Target, a single-stranded DNA-binding protein from Pseudomonadota: MATRGVNKVILIGNLGADPEVRYTPSGDAVANVRLATSETWKDRATGELQERTEWHNVVFFGKTAEIVKQYLRKGSKIYVEGKLRTRKWQTQDGQDRYTTEVVVDMGGTMQMLDSRQGSASSVPLEDTPPPARSRPTTPDAARPSHPDSGGFGDGADFDDDIPF

Starting design, a 90-residue minibinder: SEEELEEFEELFEEVEELAAEHEEEEPGLLEMIRRAVRILRENLPLMTEEDRRELREYLRQVIKGPDYLAFIALEYYAEKILAKVRRRAQ

Predicted complex (target, then binder):
């Protein structure tokens, strides 16, 4: 064991936008994605289907970041193993606040779960994506905006992907 | 050189200022960048000429386009430099 304690995060989800990628001056890649995970349940009081989508900020370094740049697009489904990294900061009125992200470096991994469907421009599929994602009756607010406008948190694709 | 060190101090200060300006959008960014700059400043005398050239490029990349990934790349570079300098000291 290289460390005391366990810091491990496992996520399966879909990208809410194309990855943001930069190359460092040394040629290494750094990538960032907004990853959505969803769960659904039936509200016991109303009987209505409920859905909660949690958004994760995932940062990739090195070889995995290259794969992210090369193969991942908005909507890509991936499996990740990473770790939490938290930054402490203070608001203007002196209250402590914390920002947490998932980091995937040499100790983590990423696997594409729909690699044959990862190319948006050349994805000729006999099977459509899972029905929960492609509910055709929701071209409305279900896909309201791209991530740079905060659309992932207020109405991303996953909010209407589950037709319970 | 002394001129080079003064140039780096100006770049460090500008990067920290930009991080402070982005703190609301990326909470915790300033603390992360201050730590990275501290590492770089403390190890600047131990860096090779090639390392310093590369560092200047990282700092200018942040200054030209101060976004989250640029700051993250600089922080990542600071850790690489620390590891490299420690190996040379062995």
């Amino acid at each position: 064991m290289a460390t005391r304690g366990v810091n491990k995060v496992i996520l399966i989800g879909n990208l809410g936008a194309d990855p943001e990628v930069r190359y460092t001056p040394s040629g290494d890649a750094v990538a960032n994605v907004r990853l959505a995970t969803s769960e659904t349940w039936k509200d016991r009081a109303t009987g209505e289907l409920q859905e909660r989508t949690e958004w994760h900020n995932v940062v990739f370094f090195g070889k995995t970041a290259e794969i992210v740049k090369q193969y991942l697009r908005k909507g890509s489904k991936i499996y990740v193993e990473g770790k939490l990294r938290t930054r402490k900061w203070q608001t203007q009125d002196g209250q402590d606040r914390y920002t947490t992200e998932v980091v995937v470096d040499m100790g983590g991994t990423m696997q594409m779960l729909d690699s044959r469907q990862g190319s948006a421009s050349s994805v000729p599929l006999e099977d459509t994506p899972p029905p929960a994602r492609s509910r055709p009756t929701t071209p409305d607010a279900a896909r309201p905006s791209h991530p740079d406008s905060g659309g992932f948190g207020d109405g991303a694709d996953f909010d209407d992907d589950i037709p319970f | 050189s002394e001129e080079e060190l003064e140039e780096f101090e100006e770049l460090f200060e500008e990067v920290e200022e930009l991080a402070a300006e982005h703190e609301e959008e990326e909470p915790g960014l300033l603390e992360m960048i201050r730590r990275a700059v501290r590492i770089l400043r403390e190890n600047l005398p131990l860096m090779t000429e090639e390392d310093r050239r590369e560092l200047r490029e990282y700092l200018r990349q942040v200054i030209k386009g101060p976004d989250y990934l640029a700051f993250i790349a600089l922080e990542y570079y600071a850790e690489k430099i620390l590891a490299k300098v420690r190996r040379r000291a062995q």

The site lay mostly on the target's strands. Binder helix 3 met the target's Y23 to S26, helix 4 reached across R22, F61 and R85, and the loop after helix 1 sat by R87 and W89. All structures and outcomes here were computed, and none was measured. Mutations always refer to the binder, and each mutant was built on and compared with the best design so far.

The first mutant was L29H+E31K+A73F. L29 had grazed the target's R87, E31 its K88 and W89, and A73 its T24 and V30. Computed binding went down sharply, leaving no reliable pose. Lysine near the target's basic residues or a crowded phenylalanine could have been responsible.

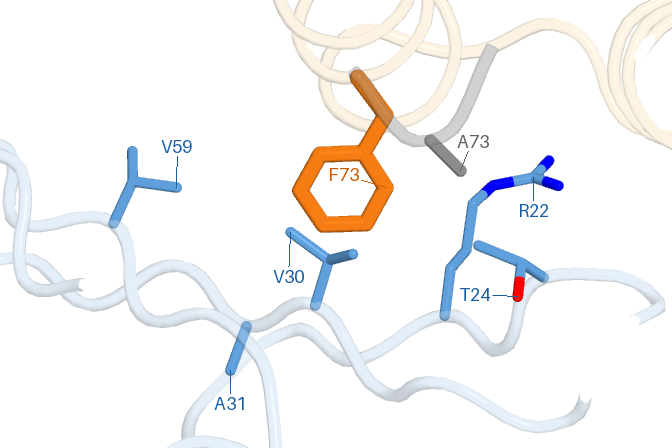
A73F near the target's T24 and V30, with the old side chain gray, the new one orange and target residues blue. Throughout, dashed lines are the polar contacts of just the one model drawn; the description keeps to bonds found in a majority of the models.

G28D+Y58V changed a loop glycine lying near the target's R87 and W89, and a tyrosine that packed on its T24 and P25 and hydrogen-bonded to T24 and S26. Computed binding fell a long way, with no dependable placement. Valine lacks tyrosine's reach and hydroxyl, though the loop may also have needed glycine's flexibility.

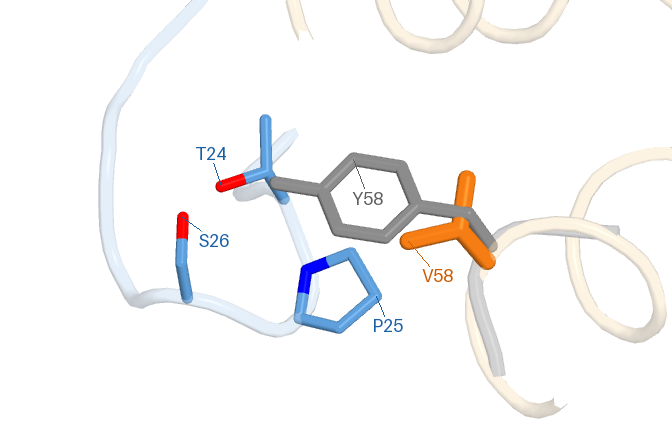
Y58V, overlaid on the earlier pose, by the target's T24, P25 and S26.

In A70W+E75Y, the alanine had rested on the target's R22 and the glutamate had formed a salt bridge with its R85. Computed binding went down, and the pose was uncertain. Tyrosine cannot supply that negative charge, and tryptophan may have been too large.

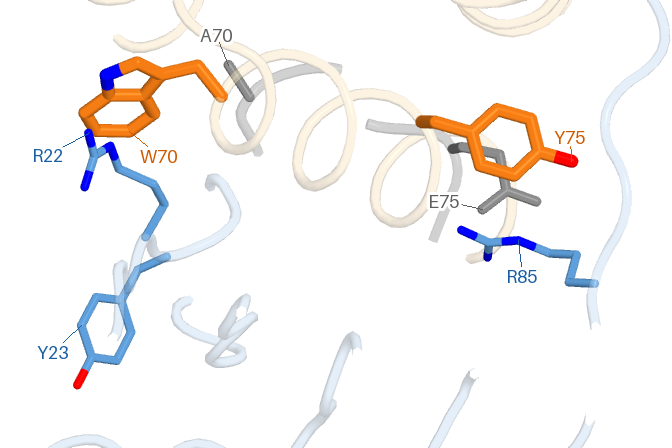
A70W and E75Y with the target's R22, Y23 and R85.

L29I+L69Y replaced one leucine that brushed the target's R87 and another nestled against its E20, V21, R22 and N32. The result was a large drop in computed binding and no trustworthy pose. L69 had much more contact to lose, making it the likelier cause.

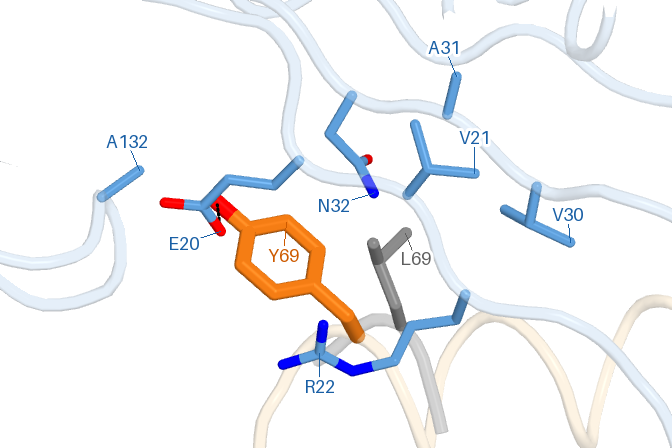
L69Y among the target's E20, V21, R22 and N32.

Next came E57A+Y76H, where E57 had leaned on the target's P25 and Y76 on its F61. Computed binding went up, and both mutations were kept. The new residues held the same partners, so contacts did not explain the gain. Smaller side chains may simply have sufficed against these nonpolar surfaces.

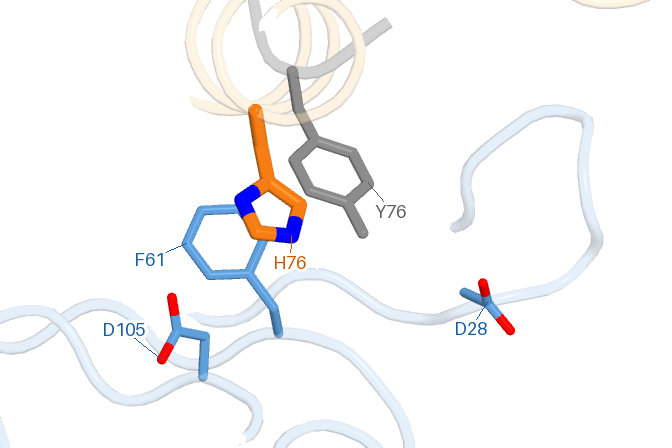
Y76H near the target's F61 and D105.

E26D+L69E altered a loop glutamate in marginal contact with the target's R87 and R133, along with the leucine on its E20, V21 and R22. Computed binding went far down, and no convincing complex emerged. A carboxylate there would lose leucine's nonpolar packing and might repel the target's E20.

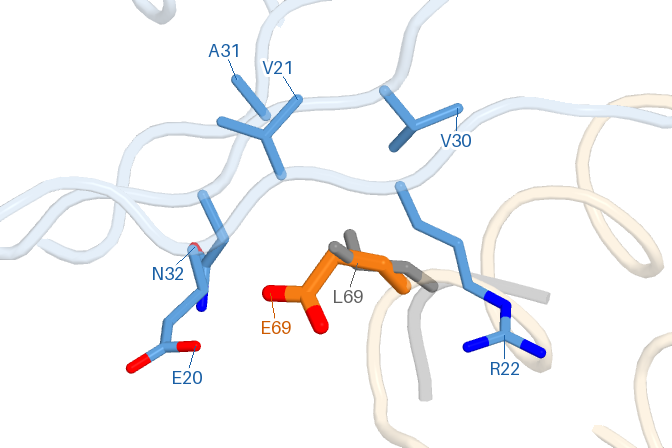
L69E facing the target's E20, V21 and R22.

E26Q+D67N+A73H changed that same glutamate, the aspartate salt-bridged to the target's R22, and the alanine just touching its T24 and V30. Computed binding dropped steeply, without a credible pose. Losing the salt bridge was one plausible cause, and a ring in alanine's small space was another.

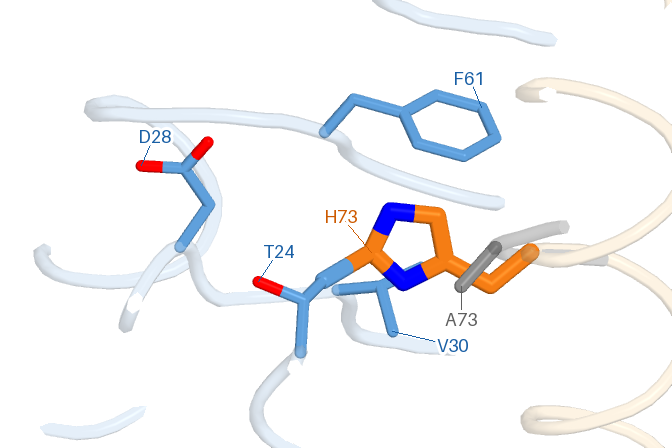
A73H near the target's T24, V30 and F61.

Before P27D+A70V, the proline packed on the target's W89 and made a backbone hydrogen bond to its R87, while A70 touched its R22. Computed binding stayed about level, and neither mutation was kept. Both packing contacts survived and binder L69 reached the target's N32, but the hydrogen bonds from binder positions 27, 58 and 65 disappeared. Those bonds were apparently not essential.

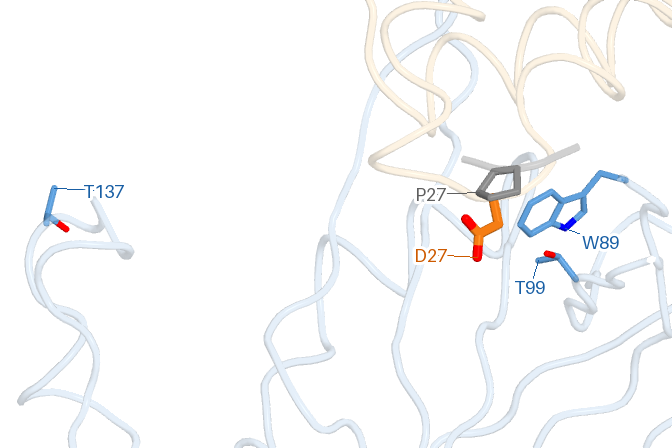
P27D beside the target's W89 and T99.

E23K+L69F swapped a helix 1 glutamate skimming the target's W89 and the leucine lying on its E20, V21 and R22. Computed binding declined, and the placement was unreliable. Phenylalanine is also hydrophobic, so leucine's shape may have mattered, although the charge reversal could have contributed.

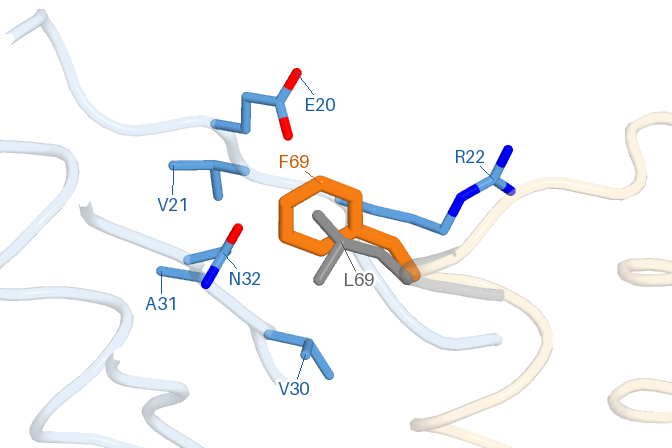
L69F, overlaid on the earlier pose, by the target's E20, V21 and R22.

L55A+A70Y paired a position that had no steady target contact with the alanine on the target's R22. Computed binding rose, making this the best design so far. Y70 packed on that arginine, as did binder D67, while binder Q61 and L69 gained contact with the target's T24 and N32. Binder Y58 and G65 each lost a hydrogen bond, and A55 stayed off the target. Tyrosine can lie flat against arginine, perhaps fitting where the larger tryptophan did not, but its effect was not isolated.

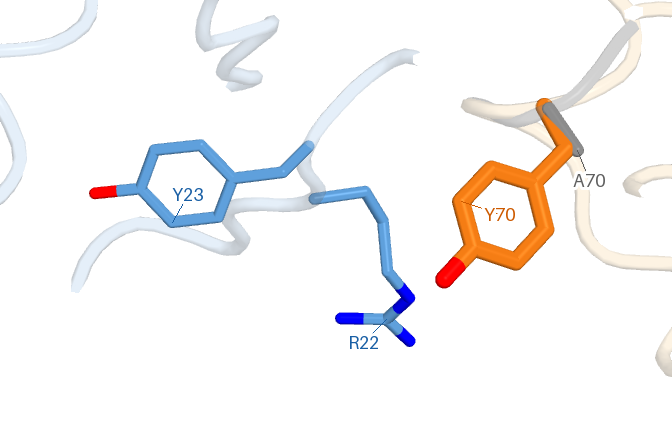
A70Y with the target's R22 and Y23.

E31S+E54S+E75D replaced three glutamates, the first two lightly touching the target's K88 and S26 respectively and the third paired with its R85. Computed binding was essentially unchanged, so the mutant was set aside. S31 hydrogen-bonded to the backbone of the target's K88, S54 made no steady contact, and D75 retained the salt bridge. Charge seemed to count more than length at position 75.

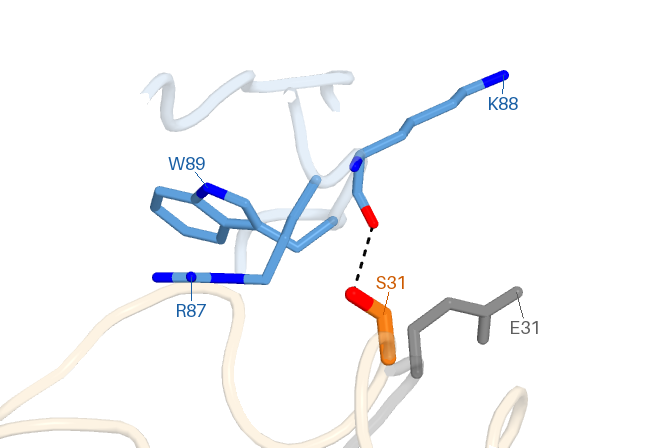
E31S near the target's R87, K88 and W89.

In R35N+E54L, the arginine had no regular partner on the target and the glutamate only grazed its S26. Computed binding went up, and both were carried forward. N35 remained out of contact, but L54 packed on the target's P25 and S26. Binder Y58 regained its hydrogen bond to the target's T24, while Q61 stopped packing there. Nonpolar cover for the target's proline was a likely contributor.

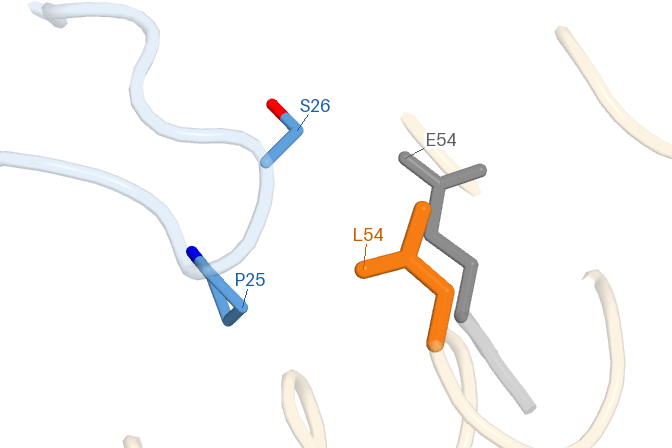
E54L beside the target's P25 and S26.

E23A+P27L changed two neighbors of the target's W89: the glutamate had brushed it, and the proline had packed on it while making a backbone hydrogen bond to the target's T99. Computed binding fell heavily. The pose shifted, A23 lost contact, and L27 kept only the packing. Since aspartate had been tolerated at 27, losing proline alone was not a sufficient explanation.

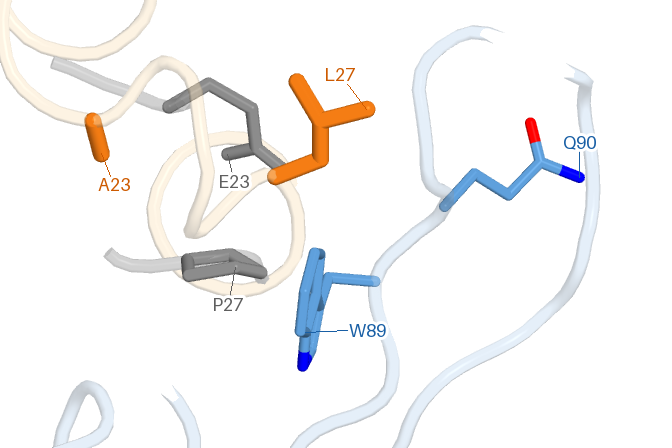
P27L and E23A by the target's W89 and Q90, with the old binder overlaid on the new pose.

For L11M+Q61L+H76R, L11 had been away from the target, Q61 had packed on its P25 and hydrogen-bonded to its Y23 backbone, and H76 had sat on its F61. Computed binding went down. M11 stayed out of contact, L61 kept only the packing, and R76 kept its partner and added a salt bridge to the target's D105. Leaving a backbone group unpaired may have cost more than the bridge returned.

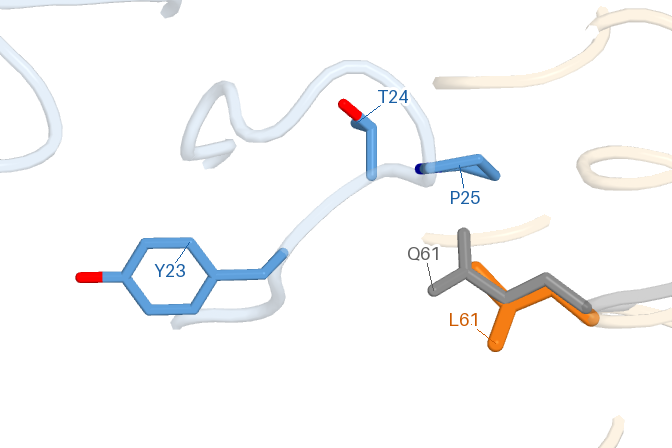
Q61L with the target's Y23, T24 and P25.

P27K+G28H replaced the proline contacting the target's W89 and T99 and the glycine skirting its R87 and W89. There was a large fall in computed binding. H28 packed on all three target residues, and binder E31 and E75 gained contacts, but position 27 lost its backbone hydrogen bond and binder Y68 its bond to the target's R87. Loop strain, or lysine beside a basic patch, may have outweighed the additions.

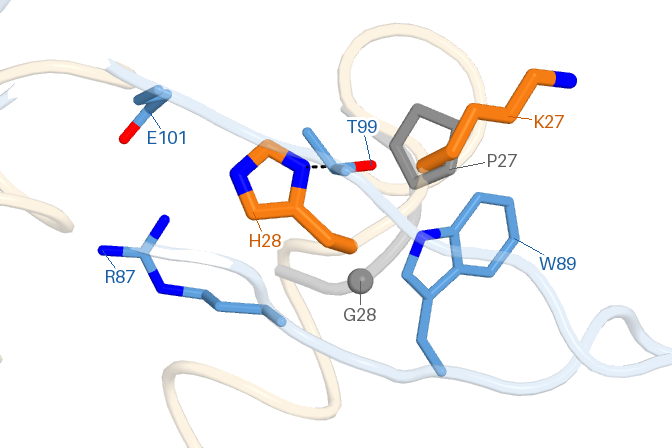
P27K and G28H among the target's R87, W89, T99 and E101.

E26D+E31G+L69Y altered glutamates at the fringe of the target's R87 and K88, plus the leucine now touching its E20 to R22 and V30 to N32. Computed binding went down by a wide margin. D26 and G31 made no steady contacts. Y69 hydrogen-bonded to the target's E20 but lost its V21, V30 and A31, and binder I72 left the target's F61. The ring probably seated less deeply than leucine, and glycine may have loosened helix 2.

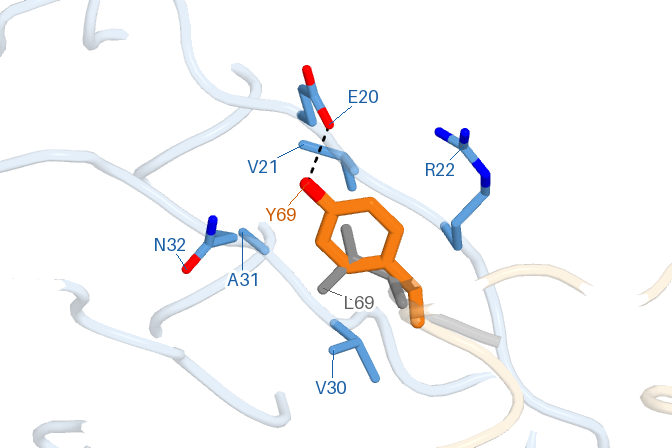
L69Y against the target's E20 to R22 and V30 to N32.

E2S+V15A+I72S combined two helix 1 positions lacking steady target contact with an isoleucine packed on the target's F61. Computed binding increased, and all three were kept. S2 and A15 stayed off the target, and S72 only grazed its V59 and F61. Binder E23 now packed on the target's W89, and E24 on its T91, with a hydrogen bond to the Q92 backbone. Binder L54 and Q61 left the target's P25, and Q61 lost its hydrogen bond. Smaller side chains may have let the binder settle differently.

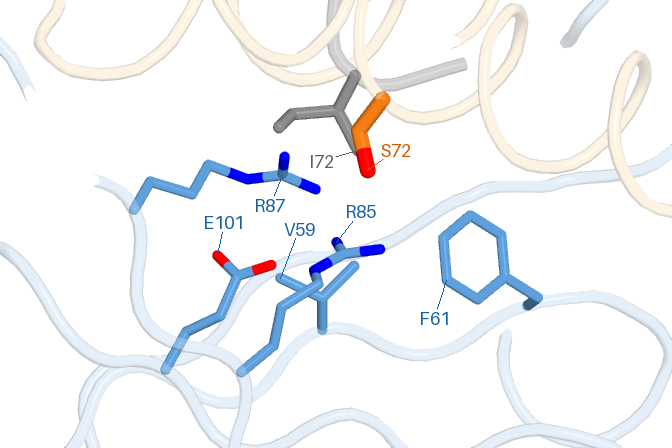
I72S near the target's V59, F61 and R85.

That mutant was the best overall, with a confidently modelled interface and computed binding far above the start. It carried E2S+V15A+R35N+E54L+L55A+E57A+A70Y+I72S+Y76H.

Final design: SSEELEEFEELFEEAEELAAEHEEEEPGLLEMIRNAVRILRENLPLMTEEDRRLARAYLRQVIKGPDYLYFSALEHYAEKILAKVRRRAQ

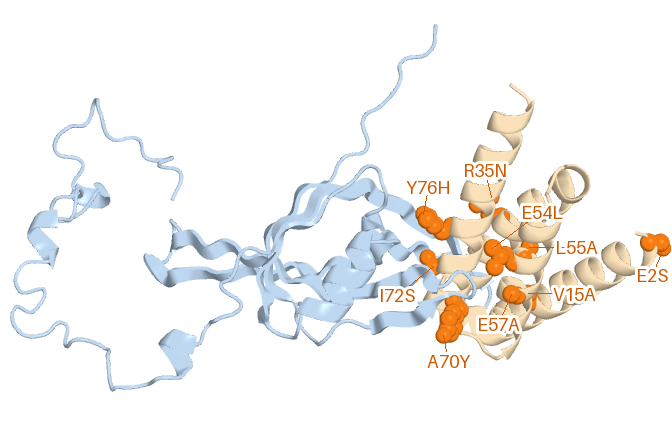
The final complex, with the target pale blue, the binder pale orange and side chains that differ from the start as orange spheres.

With no mutation tested alone, the advice is tentative. The predictions favored leucine at binder 69, lying across the target's E20 to R22 and V30 to N32, with D67 and Y70 on the target's R22 and an acid at 75 facing its R85 and R87. The target's T24 to S26 stretch suited binder Y58, flanked by nonpolar L54 and A57. On the other side, binder E23, E24 and P27 covered the target's W89, M32 packed on its R87, and Y68 hydrogen-bonded to its E101. Near the target's F61, histidine at 76 and serine at 72 were enough. The predictions argued against aromatic or acidic replacements at 69, rings at 73, side chains at G28, shrinking Y58, and removing the charge at 67 or 75.